Shaping a nanobody against a FadR family regulator

The target is a FadR family transcriptional regulator from Marinilactibacillus psychrotolerans, possibly just one domain of it: MENKTLVEITTQKILSYIQEHKLQIGDRLPNEFTLAEQLKVSRNTIREATKMLKSRNIIEVKQGSRIFINAKKD

The starting binder is a nanobody, numbered sequentially along its chain: QVQLVESGGGLVQAGGSLRLSCTASGRTYDIVKVAWFRQAPGKERDRVSAIILIGGSTWYHDSVKGRFTISRDNAKNTVYLQMNSLKPEDTAVYYCAASEDLSARKPEEYDYWGQGTQVTVSS

Predicted complex (target, then binder):
């Protein structure tokens, strides 16, 4: 429990990106390629991080690898 | 691990106001939703209000709309519930809960819970 995986660290960096850029529900994130370059991780690491964020219902991934902050309302 | 601590409860006359605070500490990076629940004796925990920390979208139970306001101070890792025009039926233990899942609604879907703070509204 003391060490985080690279995927977990990457997930937290994406969440921090959302906060730092004041992104809101429905806003678009950079695509996986751009995120991989900006965060200096492999595309596979970004792909796994986005799978985790999708399973947590935080993002949606649409056709063309377009990533959006989930807009589902309560 | 994340710890949540509620404060601000107490005894107030009907029509009065209270502000509840929920302060988060620990590994708070993964929290994306915070909700207030309340539980009266012999009843289930009911969700009163929620805030999505991404973008600040809010939700209110119909019984509190227009009277209660949920808000967040990002710098203090604190979520507030401003309770105005209080009624005796608002009497309950109020719990702060946090989730890493944006779709969380039911109590079992929240990962972290505070100890609760008592709100008593006298007539």
């Amino acid at each position: 429990m003391e060490n985080k995986t690279l995927v977990e660290i990457t997930t937290q960096k994406i969440l921090s990106y959302i906060q730092e850029h004041k992104l809101q529900i429905g806003d678009r994130l950079p695509n996986e390629f751009t995120l991989a370059e900006q965060l200096k991780v492999s595309r596979n690491t970004i792909r796994e991080a986005t799978k985790m964020l999708k399973s947590r219902n935080i993002i949606e991934v649409k056709q063309g690898s377009r990533i959006f902050i989930n807009a589902k309302k309560d | 691990q994340v710890q949540l601590v509620e404060s601000g409860g107490g005894l107030v006359q009907a029509g009065g106001s209270l502000r509840l605070s929920c302060t988060a500490s620990g590994r708070t990076y993964d929290i994306v939703k915070v909700a207030w629940f309340r539980q009266a004796p012999g009843k289930e925990r009911d969700r009163v209000s929620a805030i999505i920390l991404i973008g600040g979208s809010t939700w209110y139970h119909d019984s509190v709309k227009g009277r209660f306001t949920i808000s967040r101070d990002n710098a203090k890792n604190t979520v507030y519930l401003q309770m105005n025009s209080l009624k005796p039926e608002d009497t309950a233990v109020y719990y702060c809960a946090a989730s890493e899942d944006l779709s969380a609604r039911k109590p079992e879907e929240y990962d972290y819970w505070g100890q609760g703070t008592q709100v008593t509204v006298s007539s």

Let's look at the site. On one side, the target's helices present Gln12 and Arg56 to the binder's CDR1. In the middle, the target's Ile25, Ile58 and Ile69 meet the binder's Ile52, Val32 and Ile54, respectively, while CDR3 runs along the target's Arg56 and Asn57. At the other end, the binder's Lys33, Arg47 and Arg105 gather around the target's last residue, Asp74.

Every structure here is a computer model, and every effect on binding is predicted from those models rather than measured. Each variant is compared with its parent, the best design up to that point.

We begin in CDR3 with R105Q, which likely binds on par with the parent. The binder's Arg105 forms a salt bridge with the target's Asp74 and a hydrogen bond to the backbone of Lys73, whereas glutamine only grazes them. The binder's Lys33 and Arg47 also pair with Asp74, which may cushion the loss. We keep arginine.

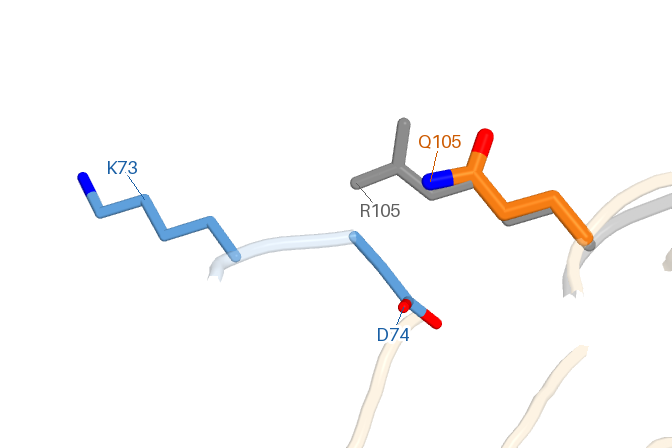
R105Q beside the target's Lys73 and Asp74, with the old side chain in gray, the new one in orange and target residues in blue. Here and below, any dashes link polar atoms that lie close in one sampled model; the text follows the consensus of the predictions, so the two can differ.

With R105N at the same position, the complex is predicted to weaken. Asparagine is one carbon shorter than glutamine and makes no steady contact with the target. Both amides give up the charge, so the difference between them may come down to reach.

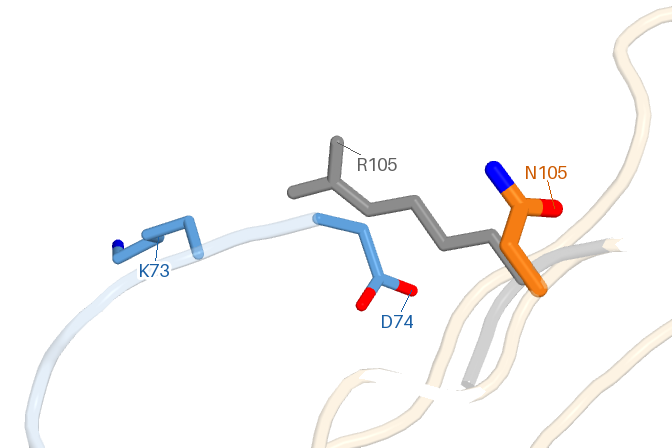
R105N with the target's Lys73 and Asp74.

The I52W variant, in CDR2, is predicted to bind the target better. The binder's Ile52 rests on the target's Ile25, while tryptophan lies against Lys73 and Asp74. A broad ring can cover the carbon-rich parts of even charged residues, and it plausibly gives this end of the target a surface to settle on. This variant becomes the parent.

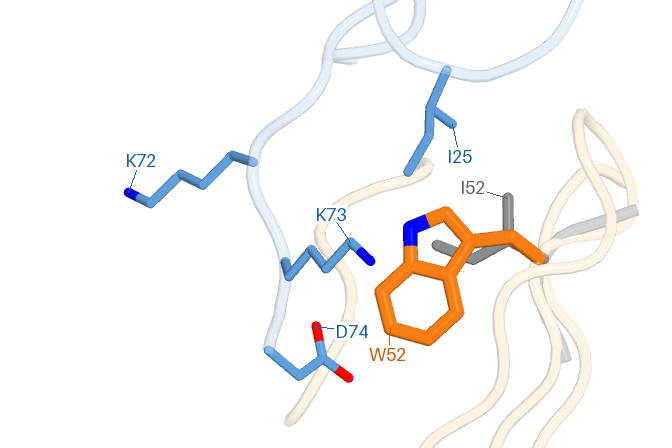
I52W among the target's Ile25, Lys72, Lys73 and Asp74.

Next door, in the L53N variant, predicted recognition of the target is far poorer than in the parent. Both leucine and asparagine only brush the target's Gln19, so the contacts don't explain the drop. Perhaps leucine helps hold CDR2 in shape.

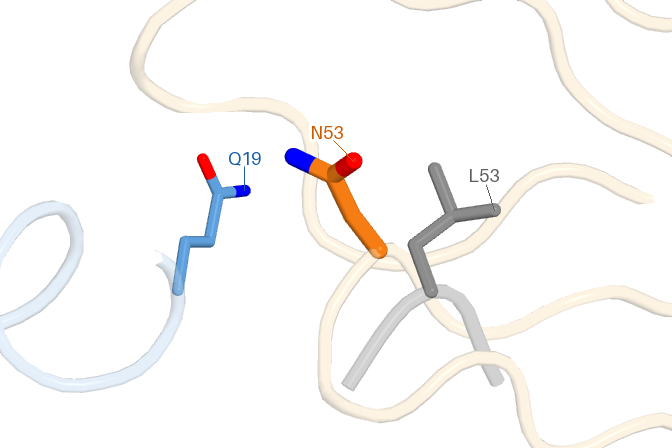
L53N near the target's Gln19.

Over in CDR1, Y29I likely gives a tighter binder. The binder's Tyr29 hydrogen-bonds to the target's Lys4 and leans on Gln12. Isoleucine gives up that bond but touches both Gln12 and Leu15, and the binder's Asp30 picks up a hydrogen bond to Gln12. Although the binder's Ser103 loses its bond to the target's Asn57, the nonpolar contact on the helix appears to be worth the trade. We carry Y29I forward alongside I52W.

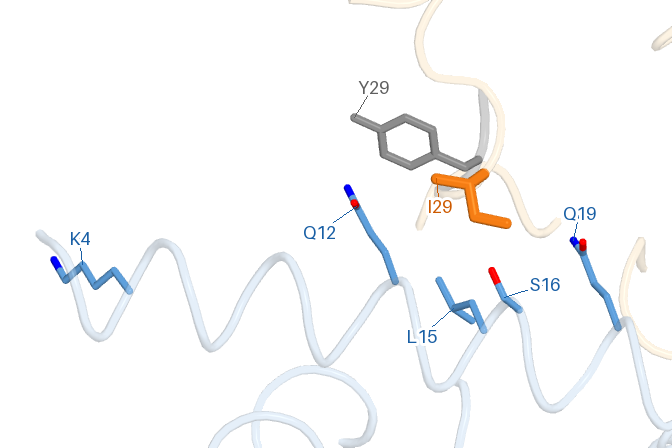
Y29I with the target's Lys4, Gln12, Leu15, Ser16 and Gln19.

Owing to W52N, the modelled complex weakens. In this parent, the binder's Trp52 sits against the target's Ile25 and Asp74, and the small, polar asparagine finds no lasting contact. The binder's Arg47 and Asp101 also lose packing on the target's Asp74 and Asn57, respectively. The ring's bulk seems to matter.

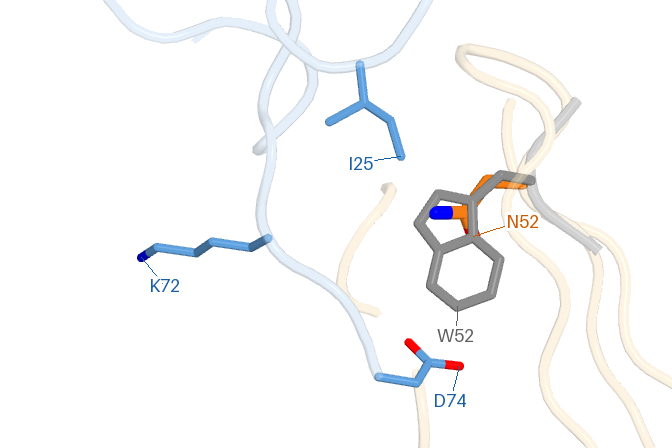
W52N with the target's Ile25, Lys72 and Asp74.

Back in CDR3, the S103F variant is predicted to bind far worse. The binder's Ser103 nestles against the target's Asn57, and with phenylalanine there the model cannot place the binder reliably. That leaves no new contacts to read, though a large ring may simply not fit.

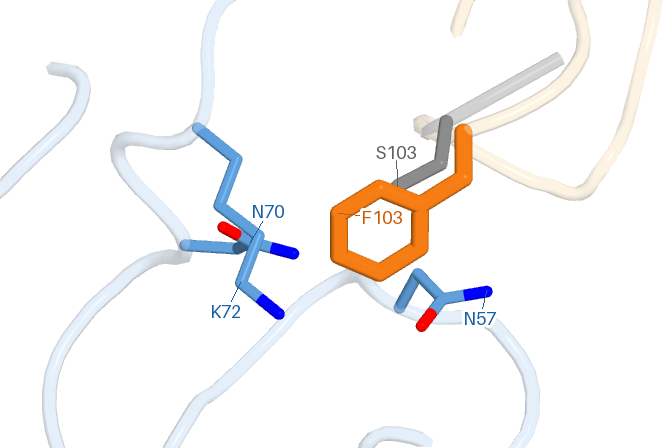
S103F laid onto the parent's pose, with the target's Asn57, Asn70 and Lys72.

In the S103P variant, computed recognition is also far poorer, and again no trustworthy arrangement emerges. Proline is compact, but it removes serine's hydroxyl and the backbone NH, and it restricts the loop's shape. Any of these could disturb the approach to the target's Asn57.

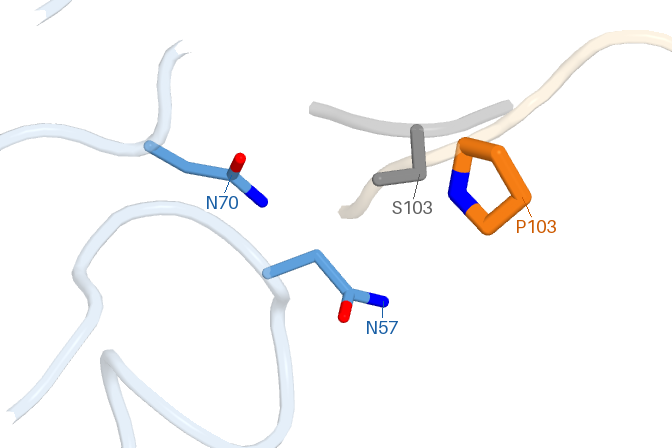
S103P laid onto the parent's pose, with the target's Asn57 and Asn70.

S103R likely gives a looser binder than the parent. Arginine still touches the target's Asn57, but the binder's Arg105 loses its salt bridge to Asp74 and its hydrogen bond to the Lys73 backbone, and the binder's Arg47 packs less well on Asp74. The long, charged side chain seems to unsettle its neighbors. Taken together, these substitutions suggest that position 103 suits something small that leaves the backbone free, so serine stays.

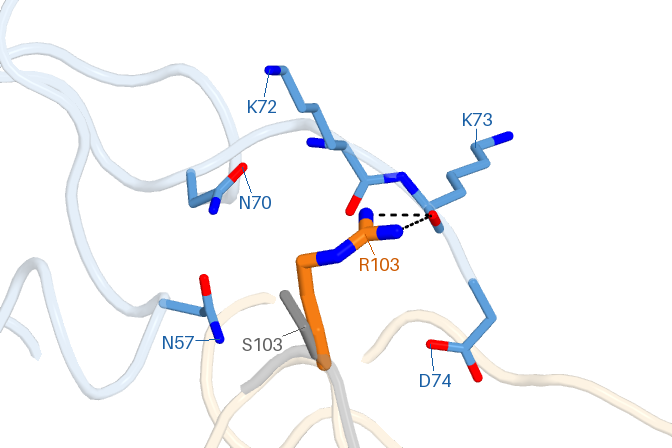
S103R with the target's Asn57, Asn70, Lys72, Lys73 and Asp74.

With S57N, in the binder's CDR2, the complex is expected to hold about as before. Serine hardly reaches the target's Ile25, while asparagine packs against it, and the binder's Ser103 regains its hydrogen bond to the target's Asn57. Meanwhile, the binder's Arg47 and Asp101 lose some packing. The gains and losses may cancel, and the parent stands.

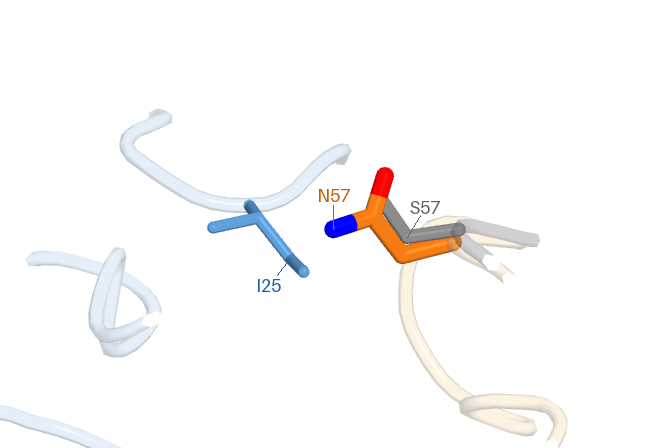
S57N beside the target's Ile25.

The D101Y variant, in CDR3, is predicted to bind the target far worse. The binder's Asp101 both touches and hydrogen-bonds to the target's Asn57, a natural pairing of carboxylate and amide. With tyrosine, the binder's position becomes uncertain. The lost bond and the added bulk are both possible causes.

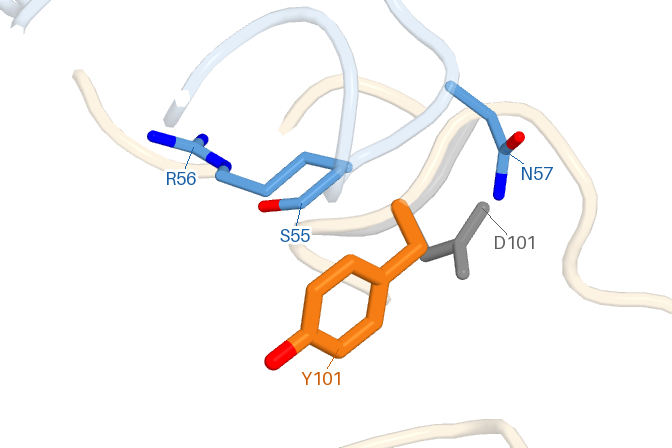
D101Y laid onto the parent's pose, with the target's Ser55, Arg56 and Asn57.

In the I54Y variant, in CDR2, modelled recognition is far poorer than in the parent. The binder's Ile54 fits against the target's Ile18 and Ile69. Tyrosine lies on Leu15 and Gln19 instead, and the binder's Trp52 takes over the isoleucine patch. In CDR1, Ile29 loses the target's Leu15, and Asp30 loses its hydrogen bond to Gln12 and its salt bridge to Arg56. It looks as though the ring is too large for the spot and shifts the whole fit.

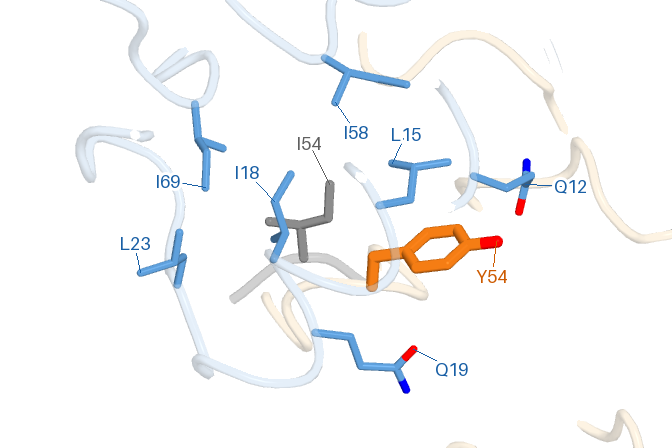
I54Y among the target's Gln12, Leu15, Ile18, Gln19, Leu23, Ile58 and Ile69.

G55S, one residue along, likely makes the binder much looser. The binder's Gly55 just skims the target's Leu23, Gln24 and Ile25, and the serine variant yields no dependable model of the complex. There may be no room for a side chain, or the turn may need backbone angles that glycine adopts most easily.

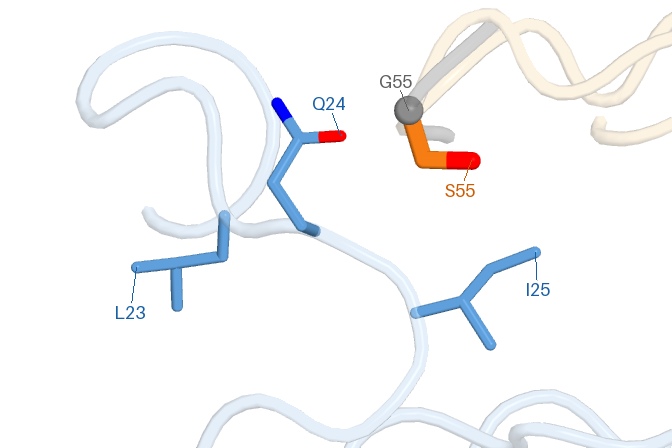
G55S with the target's Leu23, Gln24 and Ile25.

Owing to E100K, a charge reversal in CDR3, the complex is predicted to strengthen. Glutamate and lysine make the same backbone hydrogen bond with the target's Arg56. Elsewhere, the binder's Asp30 loses its bond to Gln12 and its salt bridge to Arg56, and the binder's Arg47 loses packing on Asp74. The contacts therefore don't account for the gain. E100K joins I52W and Y29I in the parent.

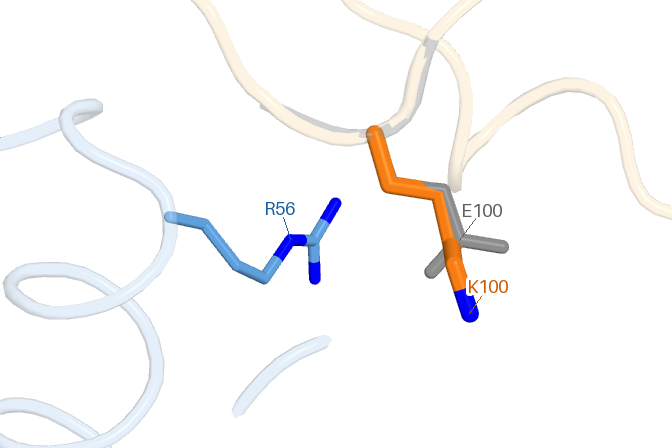
E100K beside the target's Arg56.

The I29S variant is expected to bind the target worse. The binder's Ile29 covers the target's Gln12 and Leu15, whereas serine offers only a hydrogen bond to Gln12. The binder's Asp30 bonds to Gln12 again, but its Ile54 slips off the target's Ile18. As with tyrosine, a polar bond at this position seems to be worth less than nonpolar contact with Leu15.

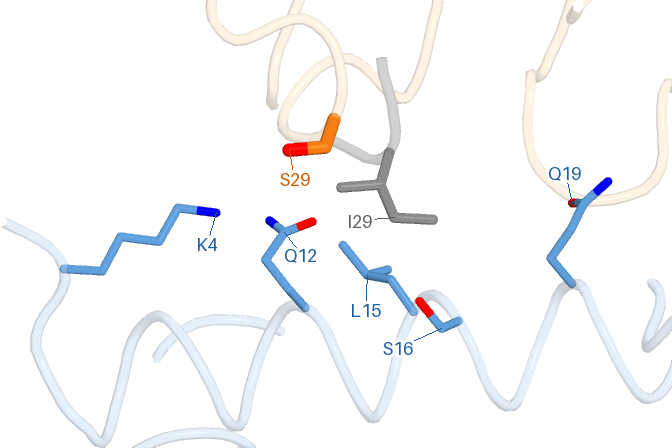
I29S with the target's Lys4, Gln12, Leu15, Ser16 and Gln19.

In the W52I variant, which restores the starting residue, predicted recognition is poorer than in the parent. Tryptophan lies along the target's Lys73 and Asp74, while isoleucine scarcely reaches even Ile25. Extra packing from the binder's Ile29, Asp101 and Leu102 apparently does not compensate. The ring is thus favored in this later background too.

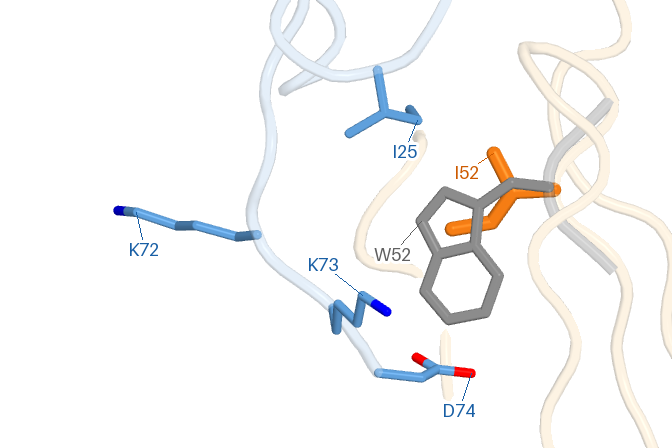
W52I with the target's Ile25, Lys72, Lys73 and Asp74.

A50Y, in CDR2, likely gives a much looser binder. Alanine is only just within reach of the target's Asp74, and tyrosine presses against it. But the binder's Trp52 leaves Lys73 and Asp74 for Ile25, and the binder's Ile54 loses the target's Ile69. The new ring appears to win its contact by displacing more useful ones.

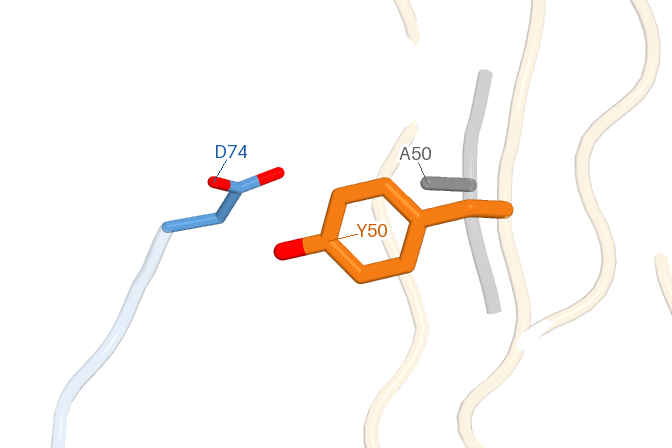
A50Y beside the target's Asp74.

With R27H, in CDR1, the modelled complex stays about as strong as before. The binder's Arg27 forms a salt bridge with the target's Glu8 but also sits near the like-charged Lys4. Histidine sheds both the attraction and the repulsion and hydrogen-bonds to Gln12, while the binder's Asp30 recovers its links to Gln12 and Arg56. It seems an even exchange, and arginine stays.

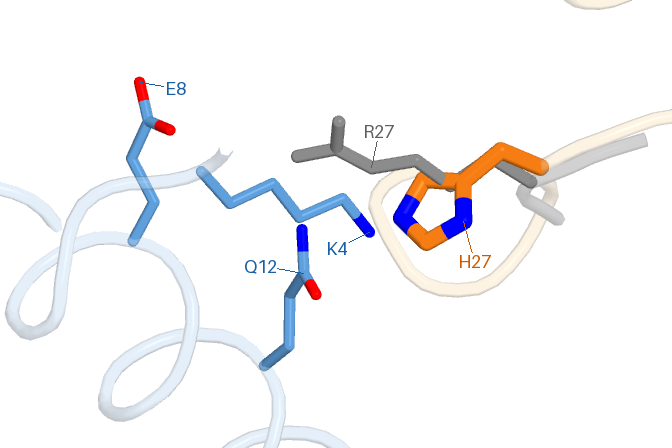
R27H with the target's Lys4, Glu8 and Gln12.

The K33R variant, also in CDR1, is predicted to bind far worse. Lysine and arginine both form a salt bridge with the target's Asp74. With arginine, however, the binder's Trp52 loses Asp74 and touches Ile25, and the binder's Ile54 comes away from the target's Ile69. This resembles A50Y, and suggests that the wider guanidinium group crowds the space around Asp74.

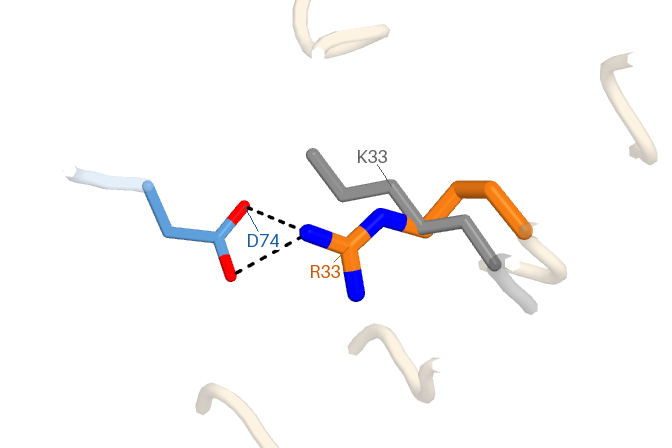
K33R beside the target's Asp74.

The best design overall carries Y29I/I52W/E100K. It is predicted to bind far better than the start, and its interface is modelled with confidence: QVQLVESGGGLVQAGGSLRLSCTASGRTIDIVKVAWFRQAPGKERDRVSAIWLIGGSTWYHDSVKGRFTISRDNAKNTVYLQMNSLKPEDTAVYYCAASKDLSARKPEEYDYWGQGTQVTVSS

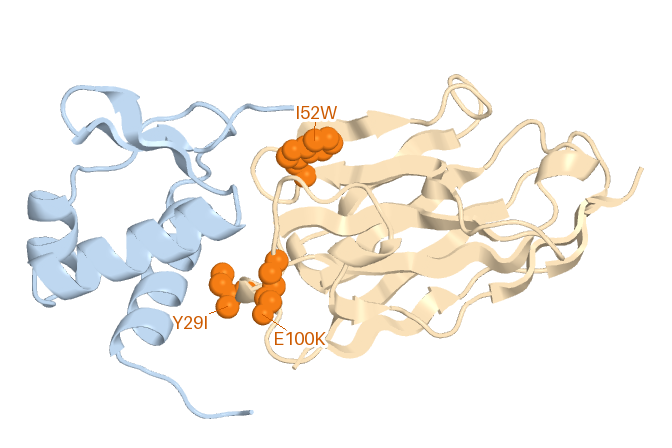
The whole final complex, with the target in pale blue, the binder in pale orange and the side chains that differ from the start as orange spheres.

So what does this target want from a binder? The predictions favor branched, nonpolar side chains at binder positions 29 and 54, the first on the target's Gln12 and Leu15 and the second on Ile18 and Ile69. At position 52 they favor a broad tryptophan ring along the target's Lys73 and Asp74. Around Asp74 they favor lysine specifically at 33, accompanied by the binder's Arg47, Trp59 and a long side chain at 105, where arginine and glutamine fare alike.

In CDR3, the predictions favor Asp101 and a small Ser103 against the target's Asn57, and lysine over glutamate at 100, for reasons that remain unclear. The binder's Leu102 pairs its backbone with the target's Arg56 and joins Val32 on the target's Ile58, though neither binder residue is varied here. Binder positions 27 and 57 show some tolerance.

What the predictions disfavor is extra bulk at binder positions 33, 50, 54, 101 and 103, proline at 103, and small polar residues at 29, 52 and 105. They also favor leaving the binder's Leu53 and Gly55 alone, even though these hardly touch the target. In this closely fitted site, a new contact is best judged by what it does to the ones around it.